A nanobody against an Aspergillus niger cupin protein

The surface this nanobody covers is mostly loop and a short helix near the target's C-terminus, where prolines and leucines lie among lysines and arginines. The target is an (S)-ureidoglycine aminohydrolase cupin domain-containing protein from Aspergillus niger. Every structure and effect on binding here is a computational judgment from a structure prediction model, not a measurement.

Target sequence: MTFQHYPQAQSKFEIPLRLGNNVYLGDVLSNHETNPGNPFSAGFFKQTKGEPLKDFVYKSDEMKIILEGEVIVTDAEGNKVTGKPGDVFFFPKGKPFTFDTPDYVLAFLVIQRPPLDALKK

Starting nanobody, the first baseline: EVQLVESGGGLVQPGGSLRLSCAASGRTDDIFSMGWFRQAPGQEREFVALILWDFQLTDYSDSAKGRFTISRDNAKNTVYLQMNSLKPEDTGVYFCAALDYWSADTHYWGQGTQVTVSS

Backbone model:
């Protein structure tokens, strides 16, 4: 595991479509290869207008910063927060959240899990 | 420990279909992802498809996109690979693989199931 630099990742990383036609998620980097028992992975989340990502239950803790657009985050109790560029979120393991957007959102995240494509190695 | 058992391989004509199954047993609660690899004679084992255990999130190799579909039945701890429009170059041994969240080992492997596509 060496020092890594990903210049212009926000604009150059091609985020794979993961759910329906409007939810994209992809990891840029991870320490999984050298820390398989205690990994974290980092990458981009993008959502475009369409079906909300309903009741997503986290299996590990995630931190997220909003880079572009806006997201509407609804917790299990129905409380809504509108996230705007520069806003930081913490999503605890075991809690459901709903994500929606009136246009689009792009976020960077760090999460305690293997990278999504770890099986390919 | 996770144990994986594949089934559903066989002989099929070009353009035909097969459905592979992979049943997981043992410590299945910590599975992060499962998927399929294949190996043709004299070739390296290559990735075919994966599915995350706790999400409806899938990924495919370029050769599998549009023809193969991976799915899961968590109640049965089983992953399926539906293979349509099969070609002779799809011939090989298909291995199920699993990765858990926290293991020092990155992959668990099944024994493999033979798929042969020929006239």
């Amino acid at each position: 595991m060496t020092f890594q630099h990903y210049p212009q990742a926000q604009s150059k990383f091609e985020i794979p479509l993961r759910l329906g036609n409007n939810v994209y998620l992809g990891d840029v980097l991870s320490n999984h290869e050298t820390n398989p028992g205690n990994p974290f992975s980092a990458g981009f989340f993008k959502q475009t207008k369409g079906e909300p990502l309903k009741d997503f239950v986290y299996k590990s803790d995630e931190m997220k910063i909003i880079l572009e657009g806006e997201v509407i985050v609804t917790d299990a109790e129905g409380n809504k927060v509108t996230g705007k560029p520069g806003d930081v979120f913490f999503f605890p393991k075991g809690k459901p959240f709903t994500f929606d957007t009136p246009d689009y959102v792009l976020a960077f995240l760090v999460i305690q899990r293997p990278p999504l494509d770890a099986l390919k190695k | 420990e996770v144990q994986l058992v594949e089934s559903g391989g066989g002989l099929v004509q070009p353009g035909g279909s097969l459905r592979l199954s992979c049943a997981a047993s043992g410590r299945t609660d910590d599975i992060f992802s499962m998927g399929w690899f294949r190996q043709a004679p004299g070739q390296e084992r290559e990735f075919v498809a994966l599915i995350l255990w706790d999400f409806q999130l899938t990924d495919y190799s370029d050769s599998a996109k549009g023809r193969f579909t991976i799915s899961r039945d968590n109640a049965k701890n089983t992953v399926y690979l539906q293979m349509n429009s099969l070609k002779p170059e799809d011939t090989g041994v298909y291995f199920c693989a699993a990765l858990d969240y926290w293991s020092a080992d990155t992959h668990y492997w099944g024994q493999g199931t033979q798929v042969t596509v020929s006239s």

Numbering runs sequentially along each chain, with no antibody scheme. Substitutions are always in the binder, and the residues they touch belong to the target.

The first mutant pairs F32→W with S33→F in CDR1. F32 lies along target R113, P114, P115 and L116, while S33 grazes L119. By the model, it is less likely to bind. F33 reaches target L116 and L119, but W32 trades P115 and L116 for K59, perhaps because two larger rings crowd each other.

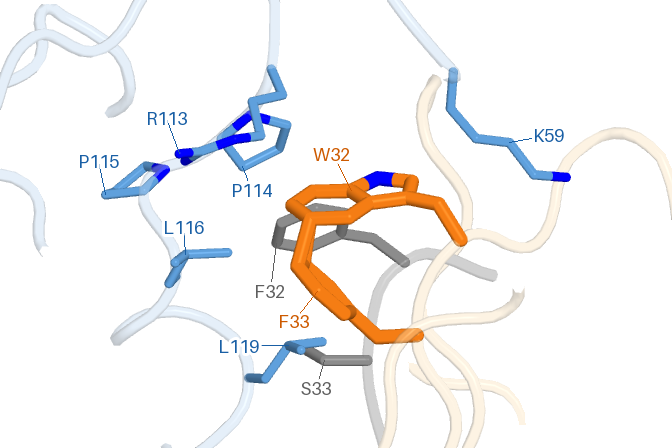
F32→W and S33→F by target K59, R113–L116 and L119, with old side chains gray, new ones orange and the target blue. These views use one predicted model apiece and draw its polar contacts as dashes; the text goes by what most predictions agree on, which may be fewer bonds.

Next come F32→K, D54→G, F55→K and Y101→W. Besides F32's contacts, CDR2's D54 and F55 touch target K59 and F56 respectively, and CDR3's Y101 meets K59, R113 and P114. Predicted binding becomes far less likely, with no reliable placement. Adding lysines and removing an acid probably suits this positive surface poorly.

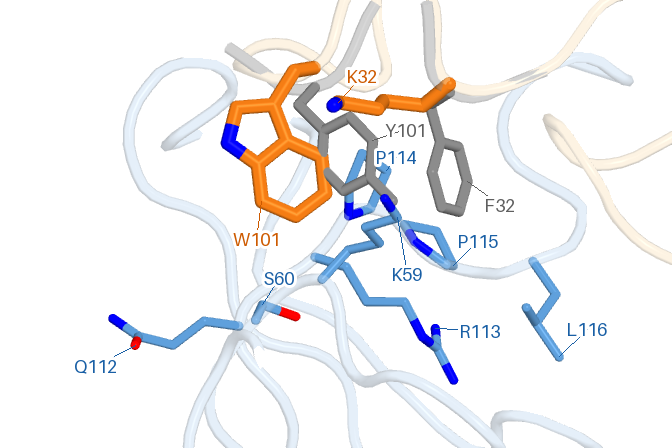
Y101→W and F32→K overlaid on the baseline pose, near target K59 and R113–L116.

S33→Y and D59→W replace the serine beside target L119 and the aspartate that forms a salt bridge with target K120. The model finds binding much less likely and cannot settle on a pose. Either added bulk or the lost charge pair could be responsible.

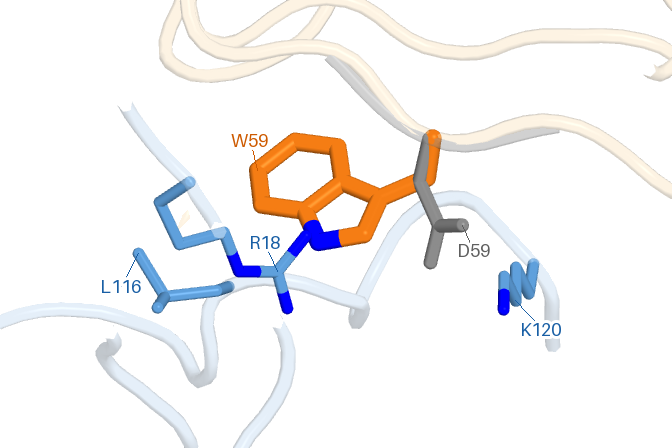
D59→W overlaid on the baseline pose, near target R18, L116 and K120.

F32→I and S103→G change the ring on target R113–L116 and a CDR3 serine brushing P36. This mutant is far less likely to bind, by the model. G103 only skims target P36 and G37, and I32 keeps just P114, suggesting that a branched side chain cannot cover what the ring did.

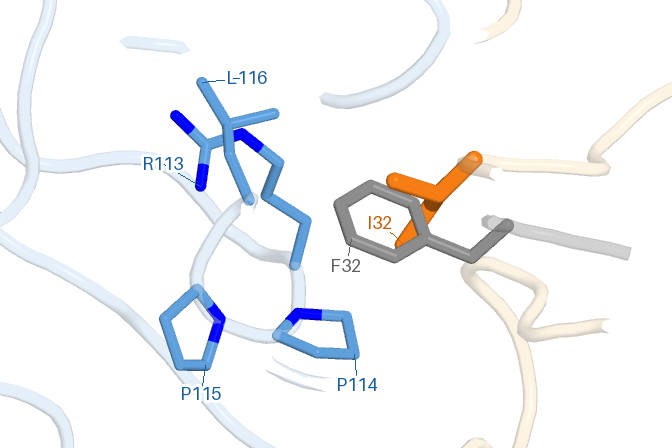
F32→I beside target R113–L116.

Another mutant combines F32→I with D59→G, altering the same ring and the partner of target K120. The model rates it far less likely to bind and gives no dependable pose. Losing ring packing and a salt bridge together may leave too little anchorage.

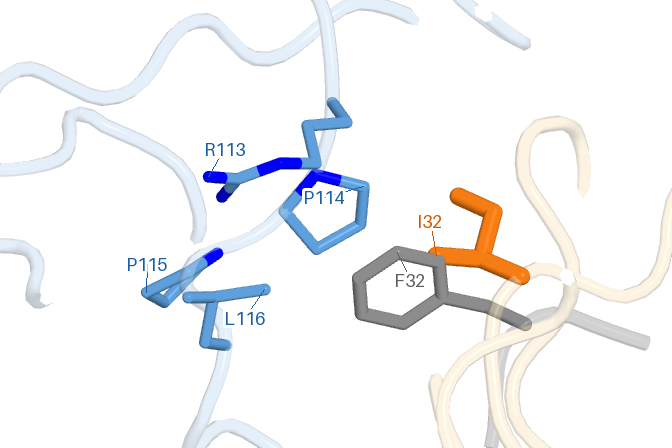
F32→I against target R113, P114, P115 and L116.

S33→G and D54→S shrink residues next to target L119 and K59, respectively. Binding is much less likely in the prediction, and the nanobody's position is uncertain. The modest original contacts don't explain so large a drop.

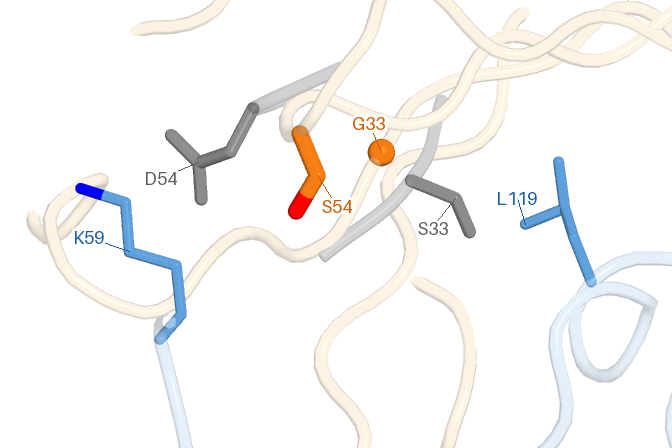
D54→S and S33→G overlaid on the baseline pose, with target K59 and L119.

The next set is F32→A, T58→G, A97→I and W102→Q. F32 covers target R113–L116, T58 hydrogen-bonds to R18 through backbone, A97 grazes L119, and W102 skims P36, G37 and Q112. By the model, binding is far less likely. I97 rests on target L119 and Q102 brushes K59 and K93, but A32 and G58 keep no stable contact, which probably outweighs the gains.

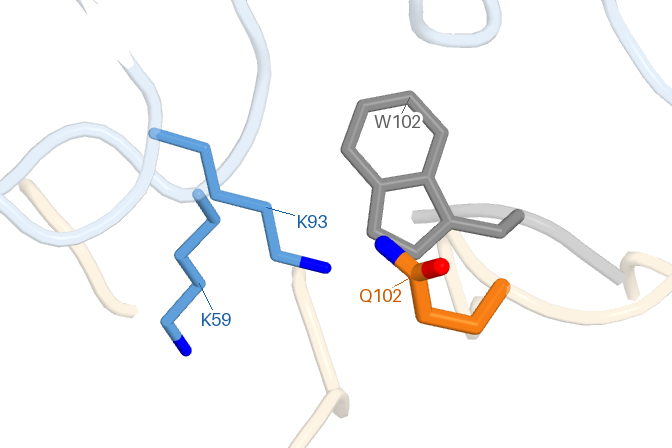
W102→Q near target K59 and K93, with the old binder overlaid on the new pose.

L50→Y and F55→Y are both in CDR2, where L50 sits against target L119 and K120, and F55 against target F56. The model considers this mutant more likely to bind, and it becomes the baseline. Y50 keeps its packing, adds target D117 and hydrogen-bonds to the L116 backbone. Y55 adds target L25 and a hydrogen bond to R113. Tyrosine plausibly suits both sites by offering a greasy ring with a polar tip.

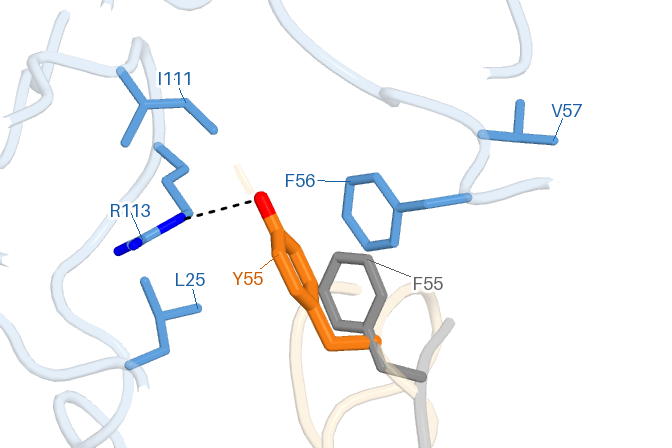
F55→Y among target L25, F56, V57, I111 and R113.

G35→P and A97→Y replace two small residues that just reach target L119. Binding is far less likely, by the model, with no trustworthy pose. Proline may distort the nanobody's strand, and tyrosine may not fit.

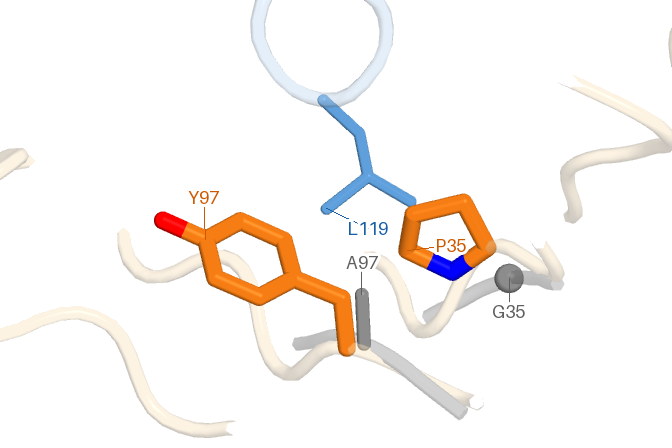
A97→Y and G35→P overlaid on the baseline pose, beside target L119.

S33→A, Y50→L, L99→N and H107→Q all alter neighbors of target L119. Y50 also contacts target L116, D117 and K120, L99 touches H32, P114 and A118, and H107 bonds to the L119 backbone. The mutant is predicted to be less likely to bind. A33 and Q107 preserve their contacts, but L50 retains only target K120 and N99 only L119, so thinner packing is a reasonable suspect.

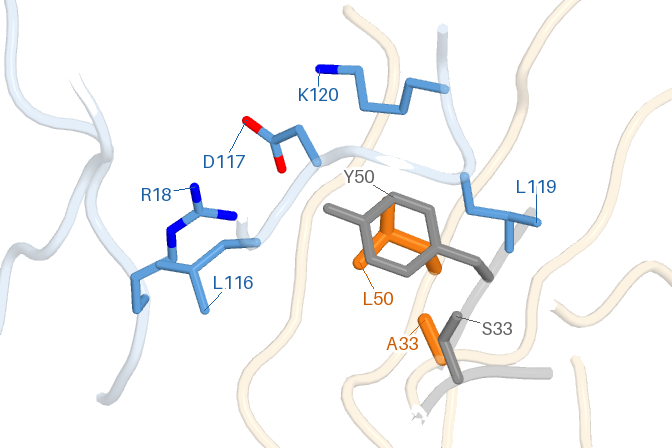
Y50→L and S33→A near target R18, L116, D117, L119 and K120.

L52→A, L57→G, A98→K and A104→L come together. The leucines rest on target L116 and R18, and the alanines graze L119 and P36. The model makes binding much less likely and cannot place the nanobody with confidence. Trimming two hydrophobic contacts while enlarging two small residues may spoil the fit.

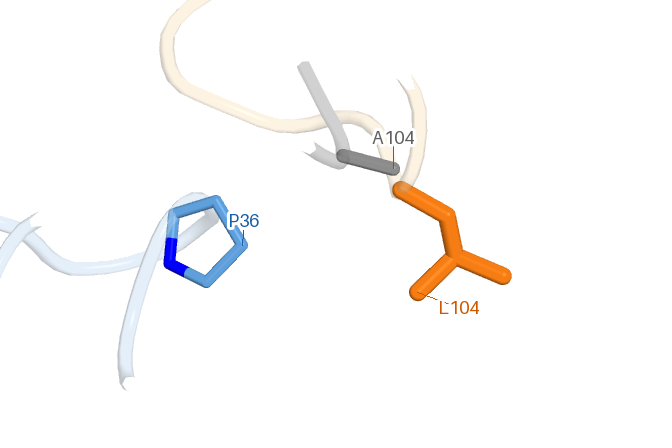
A104→L overlaid on the baseline pose, next to target P36.

D30→T, F32→L, Y50→S and Y55→R change one residue with no lasting contact and three rings, which cover target R113–L116, the L116–K120 stretch, and L25, F56 and R113. This mutant is far less likely to bind, by the model, and no clear pose emerges. It probably gives up too much aromatic surface.

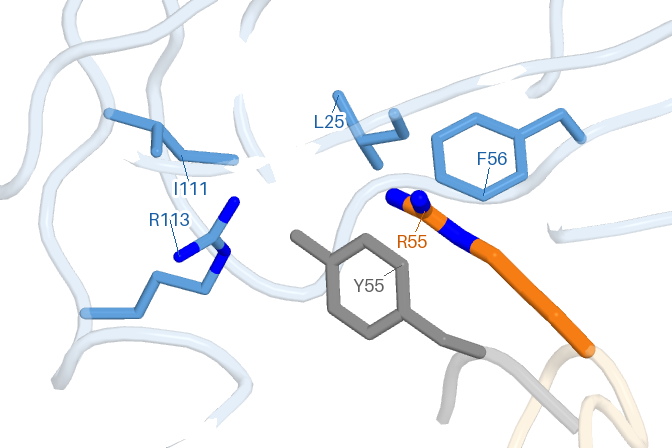
Y55→R near target L25, F56, I111 and R113.

T58→V and L99→N alter a threonine now without a steady partner and the leucine on target H32, P114, A118 and L119. The model calls binding less likely. V58 forms a backbone hydrogen bond with target R18, but N99 again keeps only L119. Asparagine seems a poor match for this nonpolar spot.

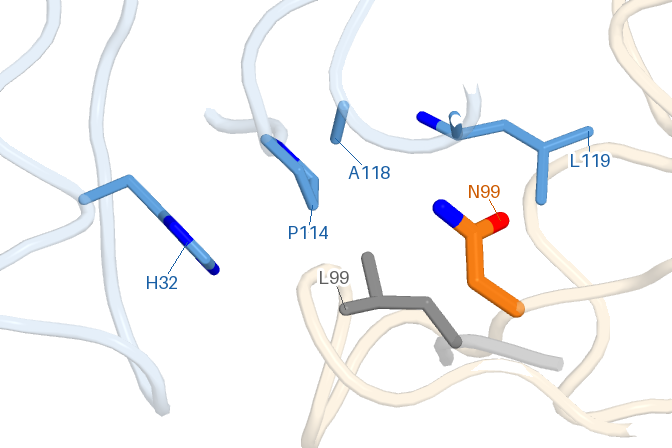
L99→N among target H32, P114, A118 and L119.

S33→A and T58→V return, with Q56→P and S103→N. S33 touches target L119, S103 brushes P36 and G37, and Q56 and T58 have no stable partners. The result is more likely to bind, by the model, and all four substitutions enter the baseline. A33 stays on target L119, P56 meets L19, V58 grazes R18, and N103 and A104 both make backbone hydrogen bonds with P36. A wider footprint may explain the gain, even though Y55 loses target L25 and R113.

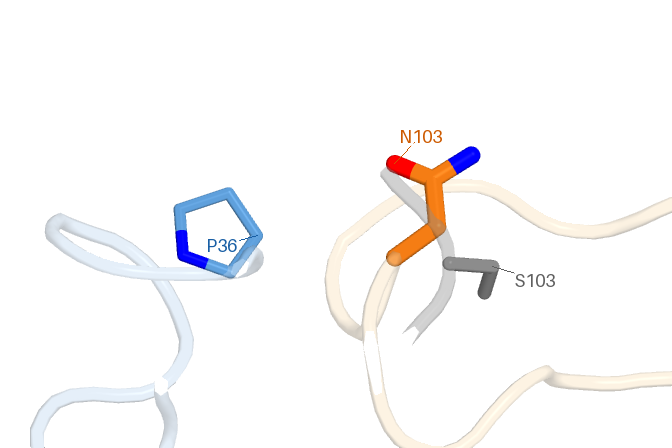
S103→N beside target P36.

A97→L and D105→M enlarge an alanine grazing target L119 and replace an aspartate lying on P36. Predicted binding is much less likely. L97 presses on target L119 and M105 adds E33, yet A33 loses L119, L99 loses P114 and A104 loses its packing on P36. The newcomers may displace their neighbors.

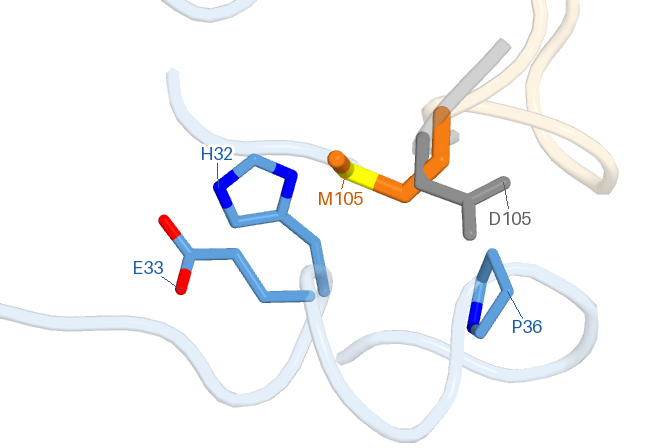
D105→M near target H32, E33 and P36.

L99→F and Y101→V change the leucine on target P114, A118 and L119 and the tyrosine on R113 and P114. By the model, the mutant is far less likely to bind. The pose shifts, F99 holds only target L119, and V101 merely brushes its surroundings. Both original shapes may help seat the nanobody around target P114.

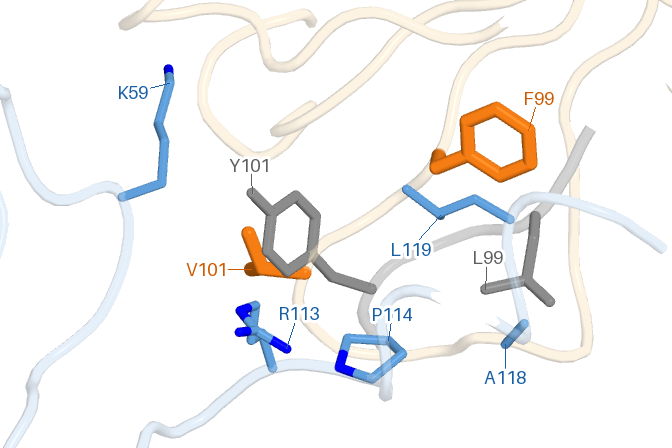
Y101→V and L99→F near target K59, R113, P114, A118 and L119.

F32→W and Y50→W enlarge the rings covering target R113–L116 and the L116–K120 stretch. Binding is less likely, according to the model. W32 moves to target P114, L116 and L119, while W50 touches R18, L116 and L119 without the backbone hydrogen bond. The larger rings may compete for the same leucines.

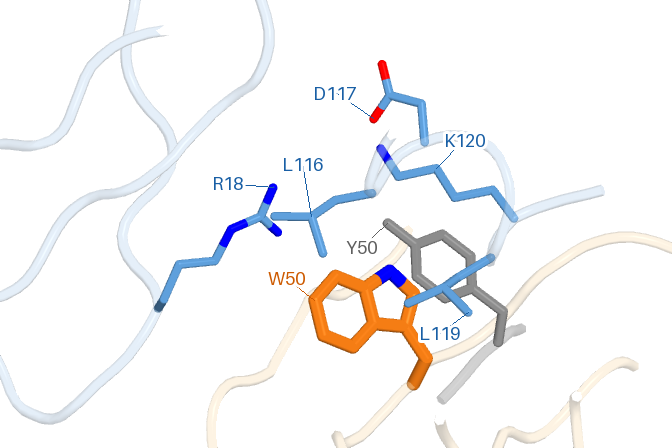
Y50→W among target R18, L116, D117, L119 and K120.

Y50→L and W102→H replace the tyrosine bonded to the target's L116 backbone and a tryptophan now resting on P39. The model finds this mutant about as likely to bind, so the baseline stays. L50 keeps target L119 and K120 but loses the hydrogen bond, while H102 gains one to the G37 backbone. The two effects may cancel.

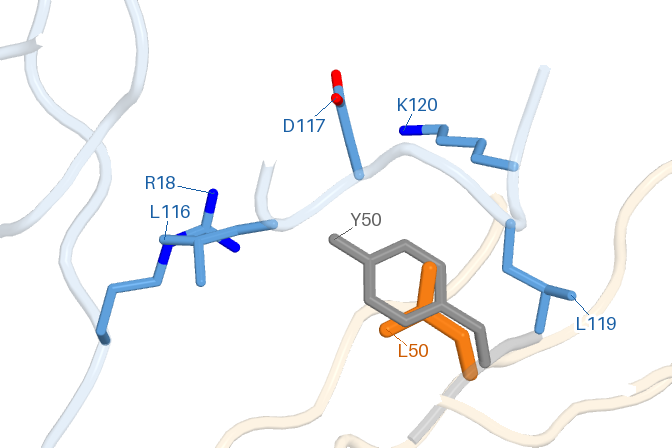
Y50→L beside target R18, L116, D117, L119 and K120.

W102→H and T106→K replace the tryptophan on target P39 and a threonine with no steady contact. This mutant is more likely to bind, by the model, and becomes the baseline. H102 again bonds to the target's G37 backbone, this time with Y50 retained, and A104 gains a hydrogen bond to target H32. K106 finds no lasting partner, so the contacts leave its role unexplained.

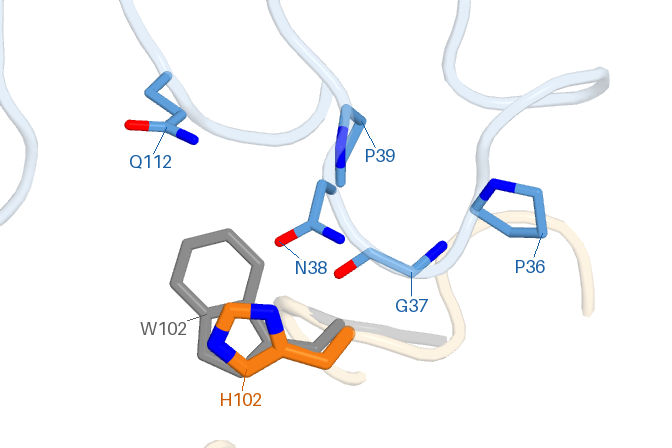
W102→H near target P36–P39 and Q112.

That mutant is the best overall, with a confidently predicted interface, and by the model it is far more likely to bind than the start. It carries S33→A, L50→Y, F55→Y, Q56→P, T58→V, W102→H, S103→N and T106→K.

Final nanobody: EVQLVESGGGLVQPGGSLRLSCAASGRTDDIFAMGWFRQAPGQEREFVAYILWDYPLVDYSDSAKGRFTISRDNAKNTVYLQMNSLKPEDTGVYFCAALDYHNADKHYWGQGTQVTVSS

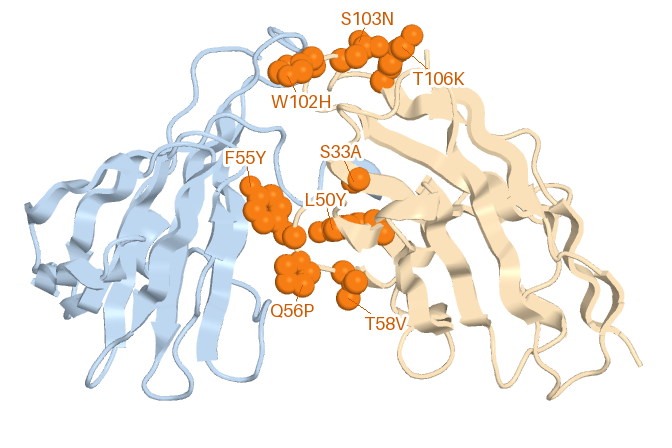
The final complex, with the target pale blue, the binder pale orange and side chains changed from the start as orange spheres.

The predictions favor close hydrophobic cover of target R113–K120: binder F32 and Y101 around P114, L99 across P114, A118 and L119, and framework F37 and F47 at K120. They favor tyrosines at binder 50 and 55, where rings can both pack and hydrogen-bond, and keeping acidic D54 and D59 beside target K59 and K120. At the edges, binder P56 and L57 cover target L19 and R18, while H102, N103 and A104 hydrogen-bond to the target's P36–G37 backbone.

The predictions disfavor mutants that replace binder F32 or L99, add bulk at binder 33 or 97 near target L119, or strip several aromatic contacts at once. Because every mutant combines substitutions, these preferences are patterns, and no single residue's contribution is established.